# A nanobody against a Paenibacillus LytTR-type protein

The surface this nanobody covers is built mostly from β-strands, with a loop that presents an alanine and a phenylalanine. It belongs to an HTH LytTR-type domain-containing protein from Paenibacillus, and it mixes hydrophobic side chains with polar and charged ones.

Target sequence: MISVTISPDRGEKLLEVDTILFIESQSSIQRIAMHTFDGVFYTVGPLGYWEMLFNNEGYRFYNVDRSYTINVDKLTGINFAFKLAEFANVQINKKMTCTMAGRRFNKVAEELRVLNPGIVISR

Starting nanobody (VHH, 117 residues): QLQLVESGGGLVQAGGSLRLSCTASGSIDYMGWFRQGPGKEREFVASINAAGGRTYYVDSVKGRFTISRDNAKNTLYLQMNSLKSEDTAVYYCAALVLNVPLSITHWGKGTRVTVSS

Predicted starting complex, target first:
């Protein structure tokens, strides 16, 4: 569990780490956005601190872009045309996405397929 | 069925400009431009998200091409400036519809751009 806020400046809440799909650096407001199927929650950065903390706790967070670090165990697919990491929940009929850096895309996509062989490739 | 209609291709001299348009028949999560030059595989050119705030470009077009969208008209634009012979290709509009379990990429029929020396 980690302490986050419902908006950037207020509404304290405890968040289960295993609900986090990906985390995003929002430099314009100096916040880290924690993306979940239940909403977007906020904490202070930097992105690398949270990646290291979660990985030290036994989670598998992987940087896919300067602004995005994903939870590998929540990854359900990669779209190769638009270079997107996809996070689907079939039980609630929801899908969320974040971008993967174009420069590293092929390398990162192959590493993610090794780490999570169950992901679906869409084109 | 989602339909994508491209327009704006043509013949232009090197250094010139063109603006491509693509009209979608519905609301789209991501839209983009791809191109296929003679004897080449289709390559990514640019994309834009639903809100229009995030754009992505292949390195070879950065600073020369600008992607934008008008959500009221469901229309995607590609402003192409400082055109080079290497930009000669069929340009395809593409739209990504996020579906569970499988997202679907829809492709337009393409519009030809020829850049002459």
């Amino acid at each position: 569990m980690i302490s986050v806020t419902i908006s950037p400046d207020r509404g304290e809440k405890l968040l289960e780490v295993d609900t986090i799909l990906f985390i995003e650096s929002q430099s314009s407001i100096q916040r880290i956005a924690m993306h979940t199927f239940d909403g977007v929650f906020y904490t202070v950065g930097p992105l690398g601190y949270w990646e290291m903390l979660f990985n030290n706790e036994g989670y598998r967070f992987y940087n896919v872009d300067r602004s995005y670090t994903i939870n590998v165990d929540k990854l359900t697919g990669i779209n190769f045309a638009f270079k997107l990491a996809e996070f689907a929940n079939v039980q609630i009929n929801k899908k969320m996405t974040c971008t993967m850096a174009g420069r590293r895309f092929n390398k990162v996509a192959e590493e993610l397929r090794v780490l999570n062989p169950g992901i679906v490739i869409s084109r | 069925q989602l339909q994508l209609v491209e327009s704006g291709g043509g013949l232009v001299q090197a250094g010139g400009s063109l603006r491509l348009s693509c009209t979608a028949s519905g609301s789209i999560d991501y839209m983009g431009w791809f191109r296929q030059g003679p004897g080449k595989e289709r390559e990514f050119v640019a994309s834009i998200n639903a809100a229009g705030g995030r754009t992505y470009y292949v390195d070879s077009v950065k600073g020369r091409f600008t992607i934008s969208r008008d959500n009221a008209k469901n229309t995607l634009y590609l402003q192409m400036n400082s055109l080079k012979s290497e930009d000669t290709a069929v340009y395809y509009c593409a739209a990504l519809v996020l579906n569970v379990p499988l997202s679907i990429t829809h492709w337009g029929k393409g519009t030809r751009v020829t850049v002459s020396s």

All structures and binding effects here are computed rather than measured, and they may be mistaken. The designs form a ranked series, each made from and compared with the best so far, called the incumbent. Residues are numbered sequentially along each chain, not by an antibody scheme.

## The CDR3 loop and the target's strands

The first design makes the substitution V100Y in the binder's CDR3 loop, where valine rests against target V90, N93, K94 and K95. With this change, binding is predicted to go down. The variant cannot be placed reliably on the target, so its contacts are unknown, though the ring may fit poorly in a site that suits valine. The starting design remains the incumbent.

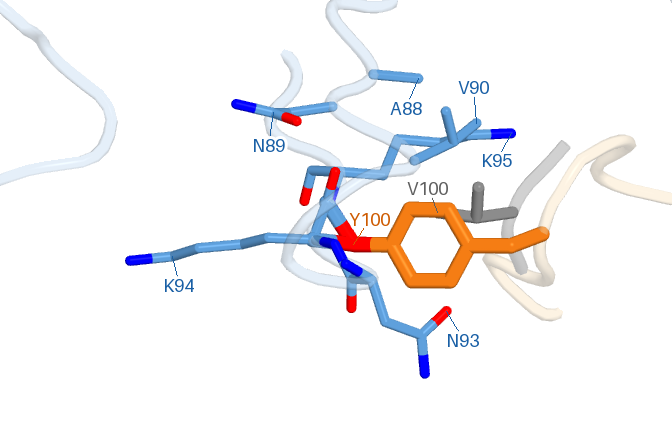
V100Y, with the old side chain in gray, the new one in orange, and target A88, N89, V90, N93, K94 and K95 in blue. In every panel, a dashed line is a polar contact in that particular model; the discussion ignores those that don't recur across predictions.

Next door, P101T replaces a binder proline whose backbone hydrogen-bonds to target K95. For this variant, the predicted affinity improves. Threonine gives up that bond and only grazes target V120, but binder L102 now meets target S122, and binder T105 meets target A81. Removing proline's backbone constraint may let the loop settle differently. P101T is carried forward.

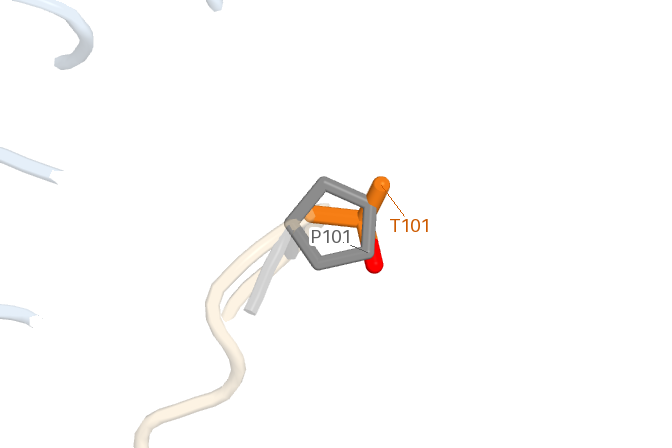
P101T, with no target residue near enough to be drawn.

Y56G removes a binder ring that lies against target T99. If it is made, binding is expected to be comparable. Glycine has no lasting contact, and binder T105 leaves target A81, which suggests that neither interaction contributes much. The incumbent stays.

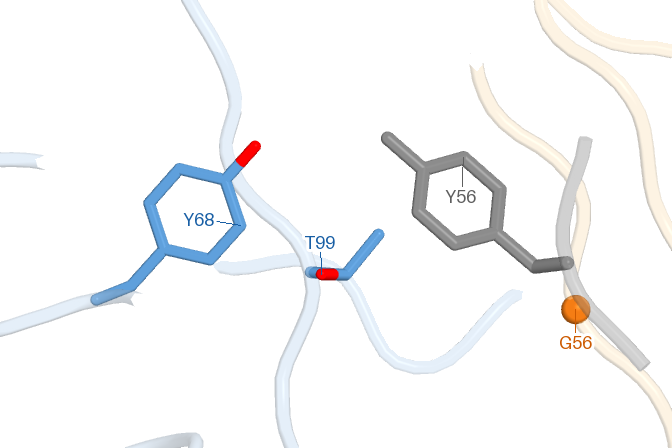
Y56G beside target Y68 and T99.

Back in CDR3, L98F enlarges a residue that touches target K95 and T97. The binder bearing it is predicted to stick about as well as the incumbent. Phenylalanine keeps only the K95 contact, and binder L102 parts from target S122. The extra bulk appears to bring no benefit, and leucine is retained.

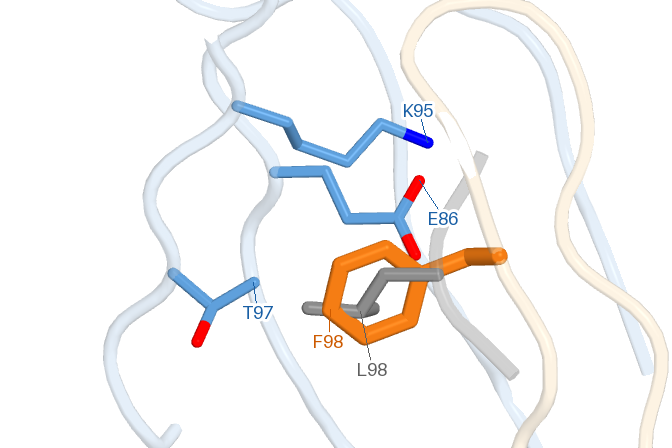
L98F with target E86, K95 and T97.

N99T changes a binder residue that hydrogen-bonds to target K95 through the backbone. This design outperforms the incumbent in predicted binding. The bond persists, binder L102 adds a backbone bond to target K95, and binder S103 gains a hydrogen bond to target N79. Meanwhile, binder L98 loses target K95 and T97, and binder V100 loses target K94. The β-branched threonine may favor an extended backbone that aligns better with the target strand. N99T joins P101T in the incumbent.

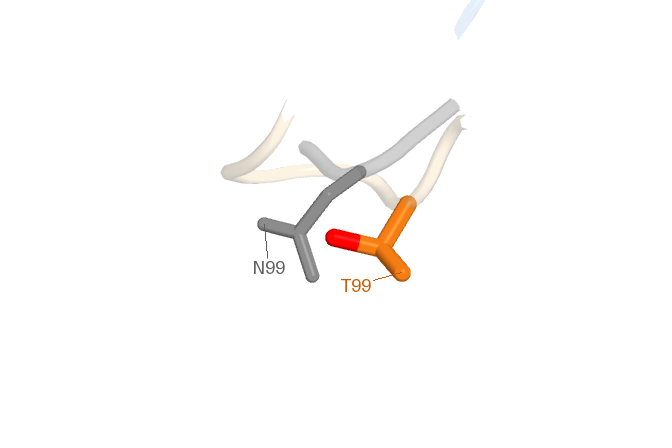
N99T, with no target residue within drawing distance.

V100L adds one carbon to the binder valine, which now touches target V90 and N93. In the modelled complex, this is a strongly affinity-reducing change. Leucine keeps both neighbors and also reaches target K94, so the contacts do not explain the loss. Valine, which stays, may be favored for its compact, β-branched shape.

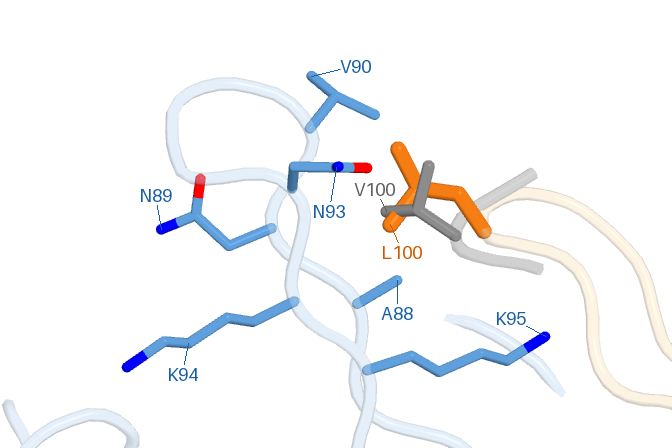
V100L among target A88, N89, V90, N93, K94 and K95.

## Around target F82 and N79

G32Y puts a large ring on a binder glycine that just brushes target F82. With this substitution, binding is predicted to fall sharply. No dependable bound arrangement emerges. Glycine plausibly leaves room for the target's phenylalanine, room that tyrosine would occupy. The incumbent is unchanged.

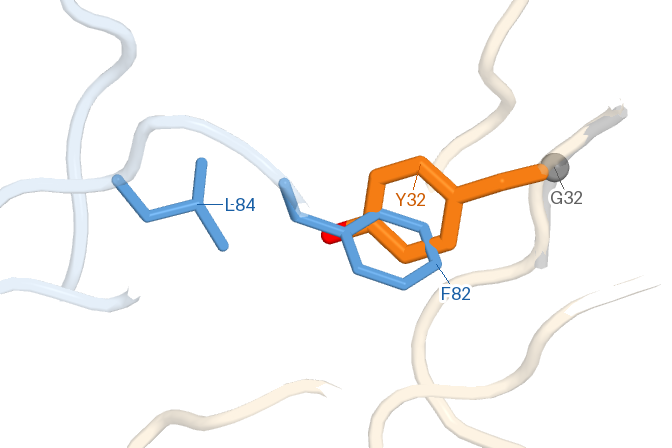
G32Y laid onto the earlier design's pose, with target F82 and L84.

Binder A94 also lies against target F82, and A94L extends its side chain. The computed affinity declines steeply. Leucine still touches F82, but binder F34 no longer does, while binder S103 gains a hydrogen bond to target S122. The larger side chain may push the target ring out of its seat. Alanine is kept.

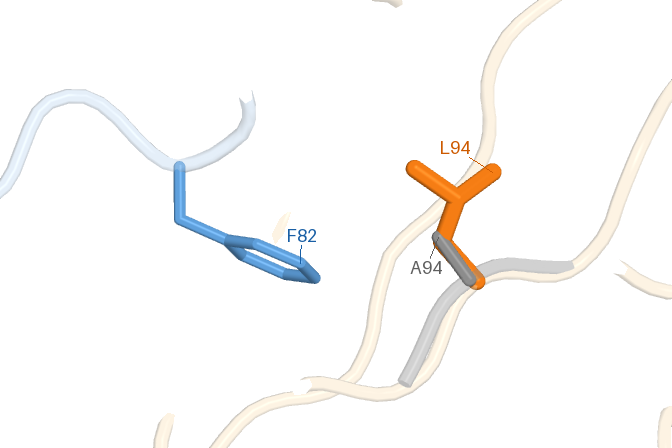
A94L next to target F82.

L96F places an aromatic ring where the binder's leucine contacts target N79 and F82. If it is made, binding is expected to be far poorer. The variant's placement is too uncertain to assign contacts. Both residues are hydrophobic, so the rigid ring's shape is a likelier problem than its polarity. Leucine remains.

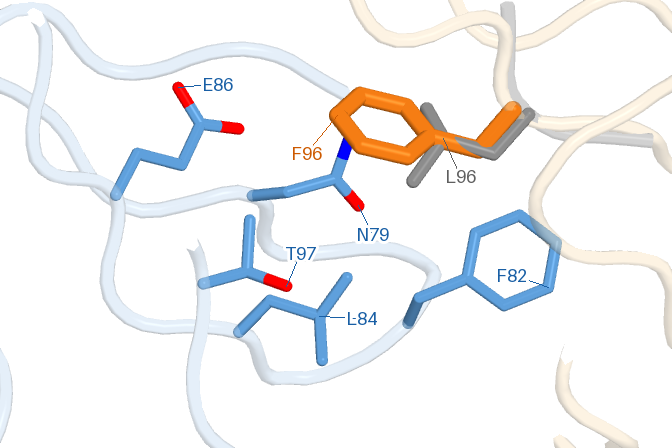
L96F with target N79, F82, L84, E86 and T97.

S103L replaces a binder serine that hydrogen-bonds to target N79 and E86. The binder bearing it is predicted to hold the target much more weakly than the incumbent, and no trustworthy complex is obtained. Leucine has no hydroxyl to offer these polar partners and may crowd them as well. The design is set aside.

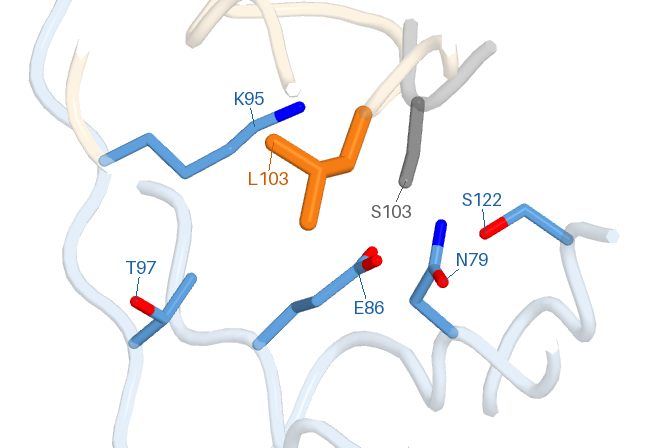
S103L with target N79, E86, K95, T97 and S122.

## The rim and center of the interface

One design combines I28S and L102E. Binder I28 has no persistent target contact, while binder L102 makes a backbone hydrogen bond to target K95. The pair surpasses the incumbent in predicted binding. Serine likewise makes no steady contact, and glutamate preserves the backbone bond. Binder L98 regains target K95, and binder T105 loses target A81. A negative charge near the lysine could help, but neither substitution is tested alone, so neither can take the credit. Both are carried forward.

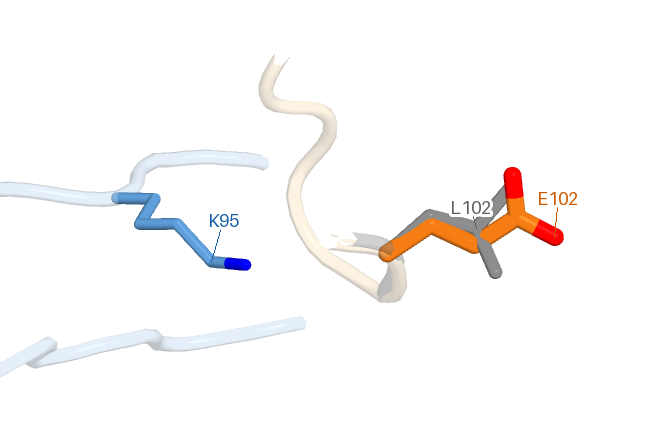
L102E beside target K95.

Y56F removes the hydroxyl from the binder tyrosine that rests on target T99. The change is computed to be roughly affinity-neutral. Phenylalanine keeps the contact, and together with the glycine result this suggests an undemanding position. The incumbent keeps tyrosine.

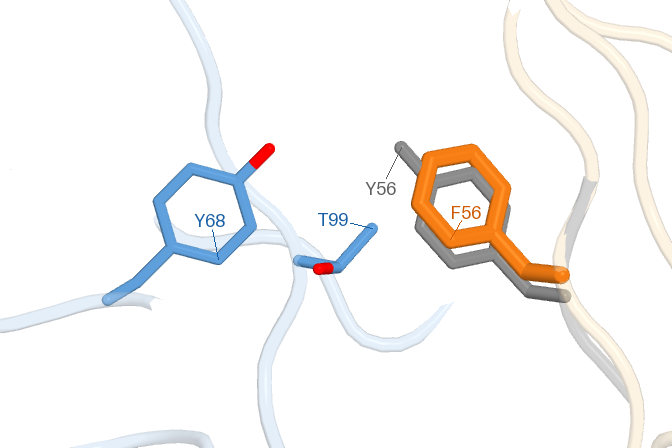
Y56F with target Y68 and T99.

G32D introduces a carboxylate at the binder glycine that skims target F82. If it is applied, predicted binding drops a long way. The complex is too uncertain to interpret, but aspartate would probably bring both bulk and a poorly solvated charge up against the ring. Glycine stays.

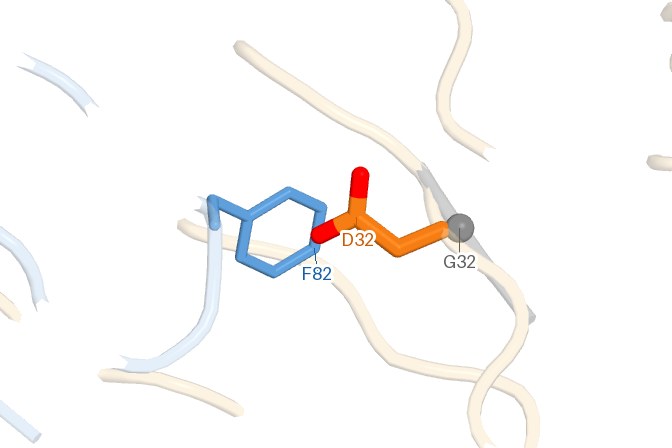
G32D superimposed on the earlier design's pose, with target F82.

T105Y enlarges a binder threonine that now leans on target F82. For this variant, the modelled affinity declines. Tyrosine hydrogen-bonds to target N79 and touches target A81, F82 and R123. Binder Y56 also reaches target A101, and binder D59 forms a salt bridge with target R103. However, binder L96 loses target N79, so the added contacts may come at the cost of a better fit nearby. Threonine is retained.

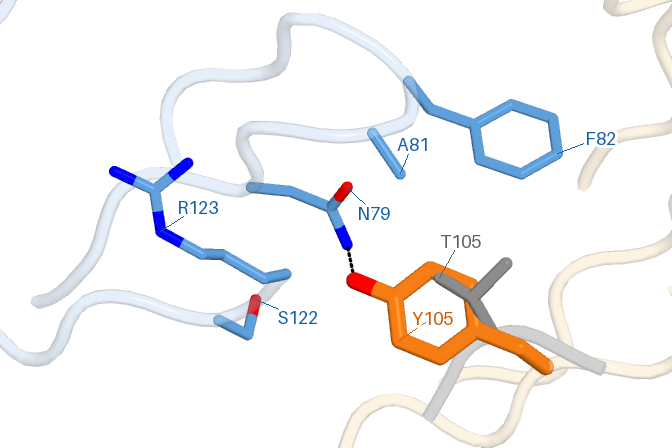
T105Y among target N79, A81, F82, S122 and R123.

G32N gives a neutral amide to the binder glycine at the edge of target F82. Binding is expected to be much poorer, and again no reliable placement results. Aromatic, acidic and neutral polar replacements all fare badly, which points to lack of space more than to charge. The incumbent stands.

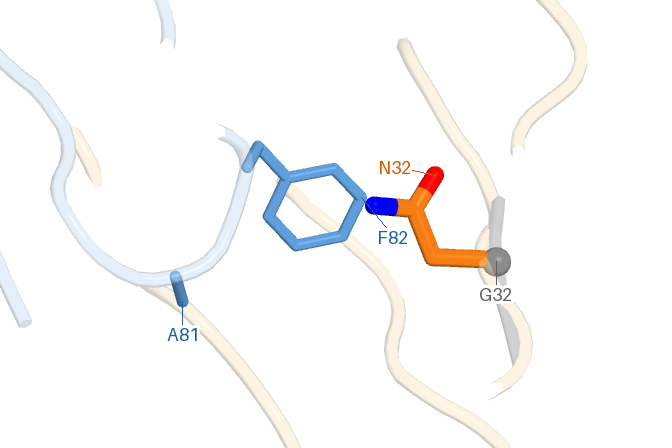
G32N with target A81 and F82.

## The CDR3 contacts and the salt bridge to target E24

L96V and S103P are made together. Binder L96 touches target N79 and F82, and binder S103 hydrogen-bonds to target N79 and E86. The binder bearing both is predicted to stick far less well than the incumbent. Valine reaches only F82, while proline trades the hydrogen bonds for contact with target V120 and S122. Binder T105 picks up a bond to target N79, and binder V100 loses target V90. Either substitution could be responsible, and neither is kept.

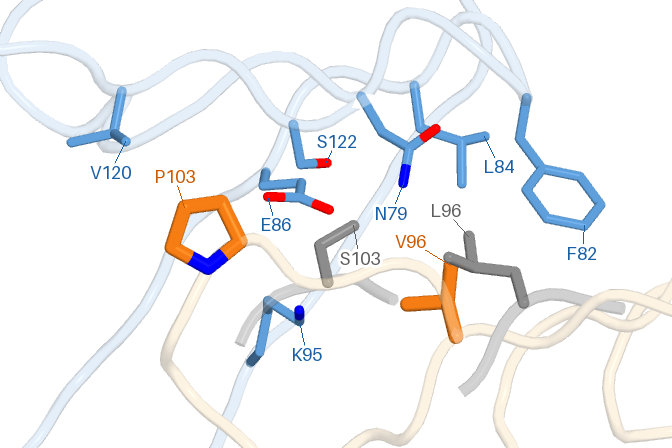
S103P and L96V with target N79, F82, L84, E86, K95, V120 and S122.

T99D puts an acid in place of the binder threonine whose backbone bonds to target K95. This design underperforms the incumbent in predicted binding. That bond survives, but those from binder E102 to target K95 and from binder S103 to target N79 disappear. Binder L98 and V100 regain target T97 and K94, respectively, and binder S103 bonds to target K95. This largely reverses the shifts seen with N99T, supporting the idea that threonine shapes the loop. It stays.

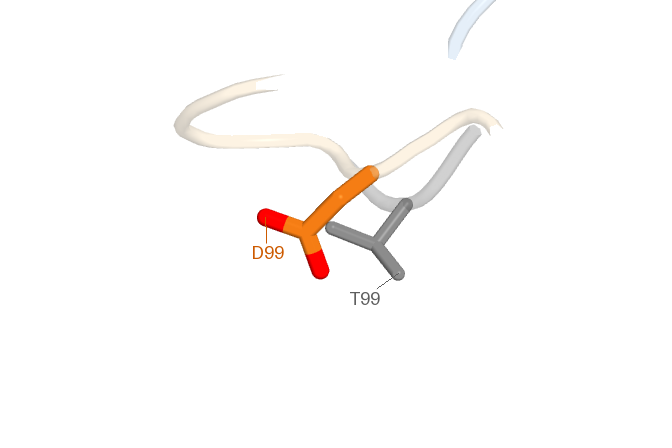
Binder T99D, with no target residue close enough to appear.

R54L is paired with V100Q. Binder R54 forms a salt bridge with target E24 and a hydrogen bond to target Y68, while binder V100 touches target V90 and N93. The combination is computed to be strongly affinity-reducing. Leucine finds no stable partner. Glutamine keeps valine's contacts and adds a hydrogen bond to target N93, and binder D59 forms a salt bridge with target R103. The cost could lie in arginine's lost bonds, valine's lost shape, or both. The incumbent is unchanged.

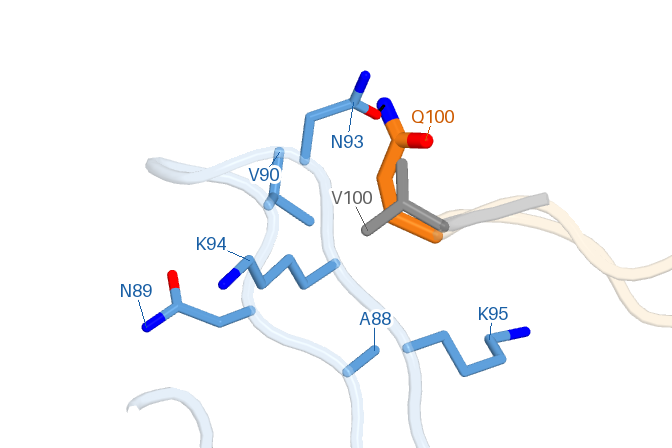
V100Q among target A88, N89, V90, N93, K94 and K95.

R54W and L96M replace the binder arginine bonded to target E24 and Y68 and the binder leucine against target N79 and F82. With both applied, binding is predicted to go down greatly. Tryptophan only glances off arginine's partners. Methionine keeps leucine's contacts and adds target L84, and binder V100 reaches target K94. Loss of the salt bridge is a plausible cause, although methionine's effect cannot be separated from it. Neither substitution is adopted.

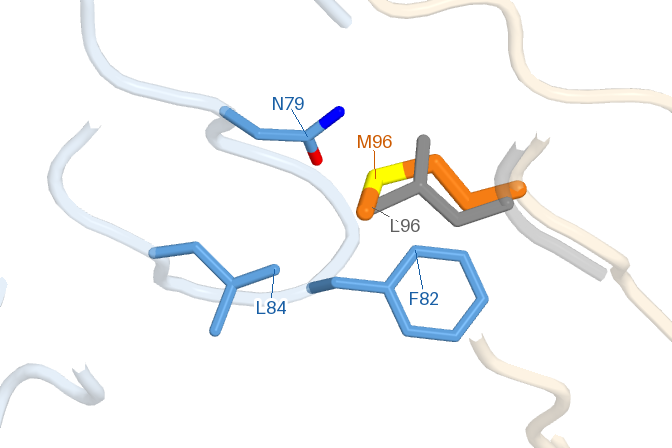
L96M with target N79, F82 and L84.

## The interface as a whole

The best design in the series carries I28S, N99T, P101T and L102E. It ranks far above the start in predicted binding, and its interface is modelled with confidence.

Final sequence: QLQLVESGGGLVQAGGSLRLSCTASGSSDYMGWFRQGPGKEREFVASINAAGGRTYYVDSVKGRFTISRDNAKNTLYLQMNSLKSEDTAVYYCAALVLTVTESITHWGKGTRVTVSS

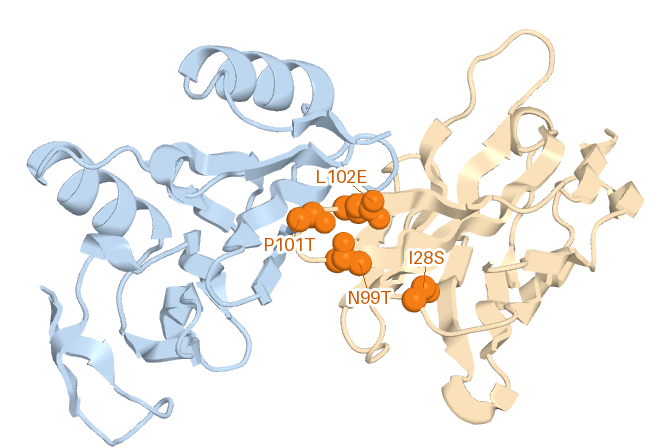
The final complex, with the target in pale blue, the binder in pale orange, and side chains that differ from the start as orange spheres.

The predictions favor a binder that cradles target F82 with Y30, F34, S47, A94, L96 and T105 while leaving the ring enough room. That means glycine at binder position 32, alanine at 94, leucine at 96 and threonine over tyrosine at 105. Along the strand bearing target K95, they favor backbone hydrogen bonds from binder positions 99 and 102, with threonine at 99, a compact valine at 100 and threonine over proline at 101. Glutamate at 102 is supported only in company with serine at 28.

The favored polar contacts come from a small hydroxyl at binder 103, facing target N79 and E86, and an arginine at binder 54, facing target E24 and Y68, although the evidence for arginine rests on paired substitutions. Binder positions 56 and 98 tolerate the changes tried. The predictions argue against adding bulk around target F82, enlarging binder V100 or removing those polar partners, even when the replacement touches more of the target.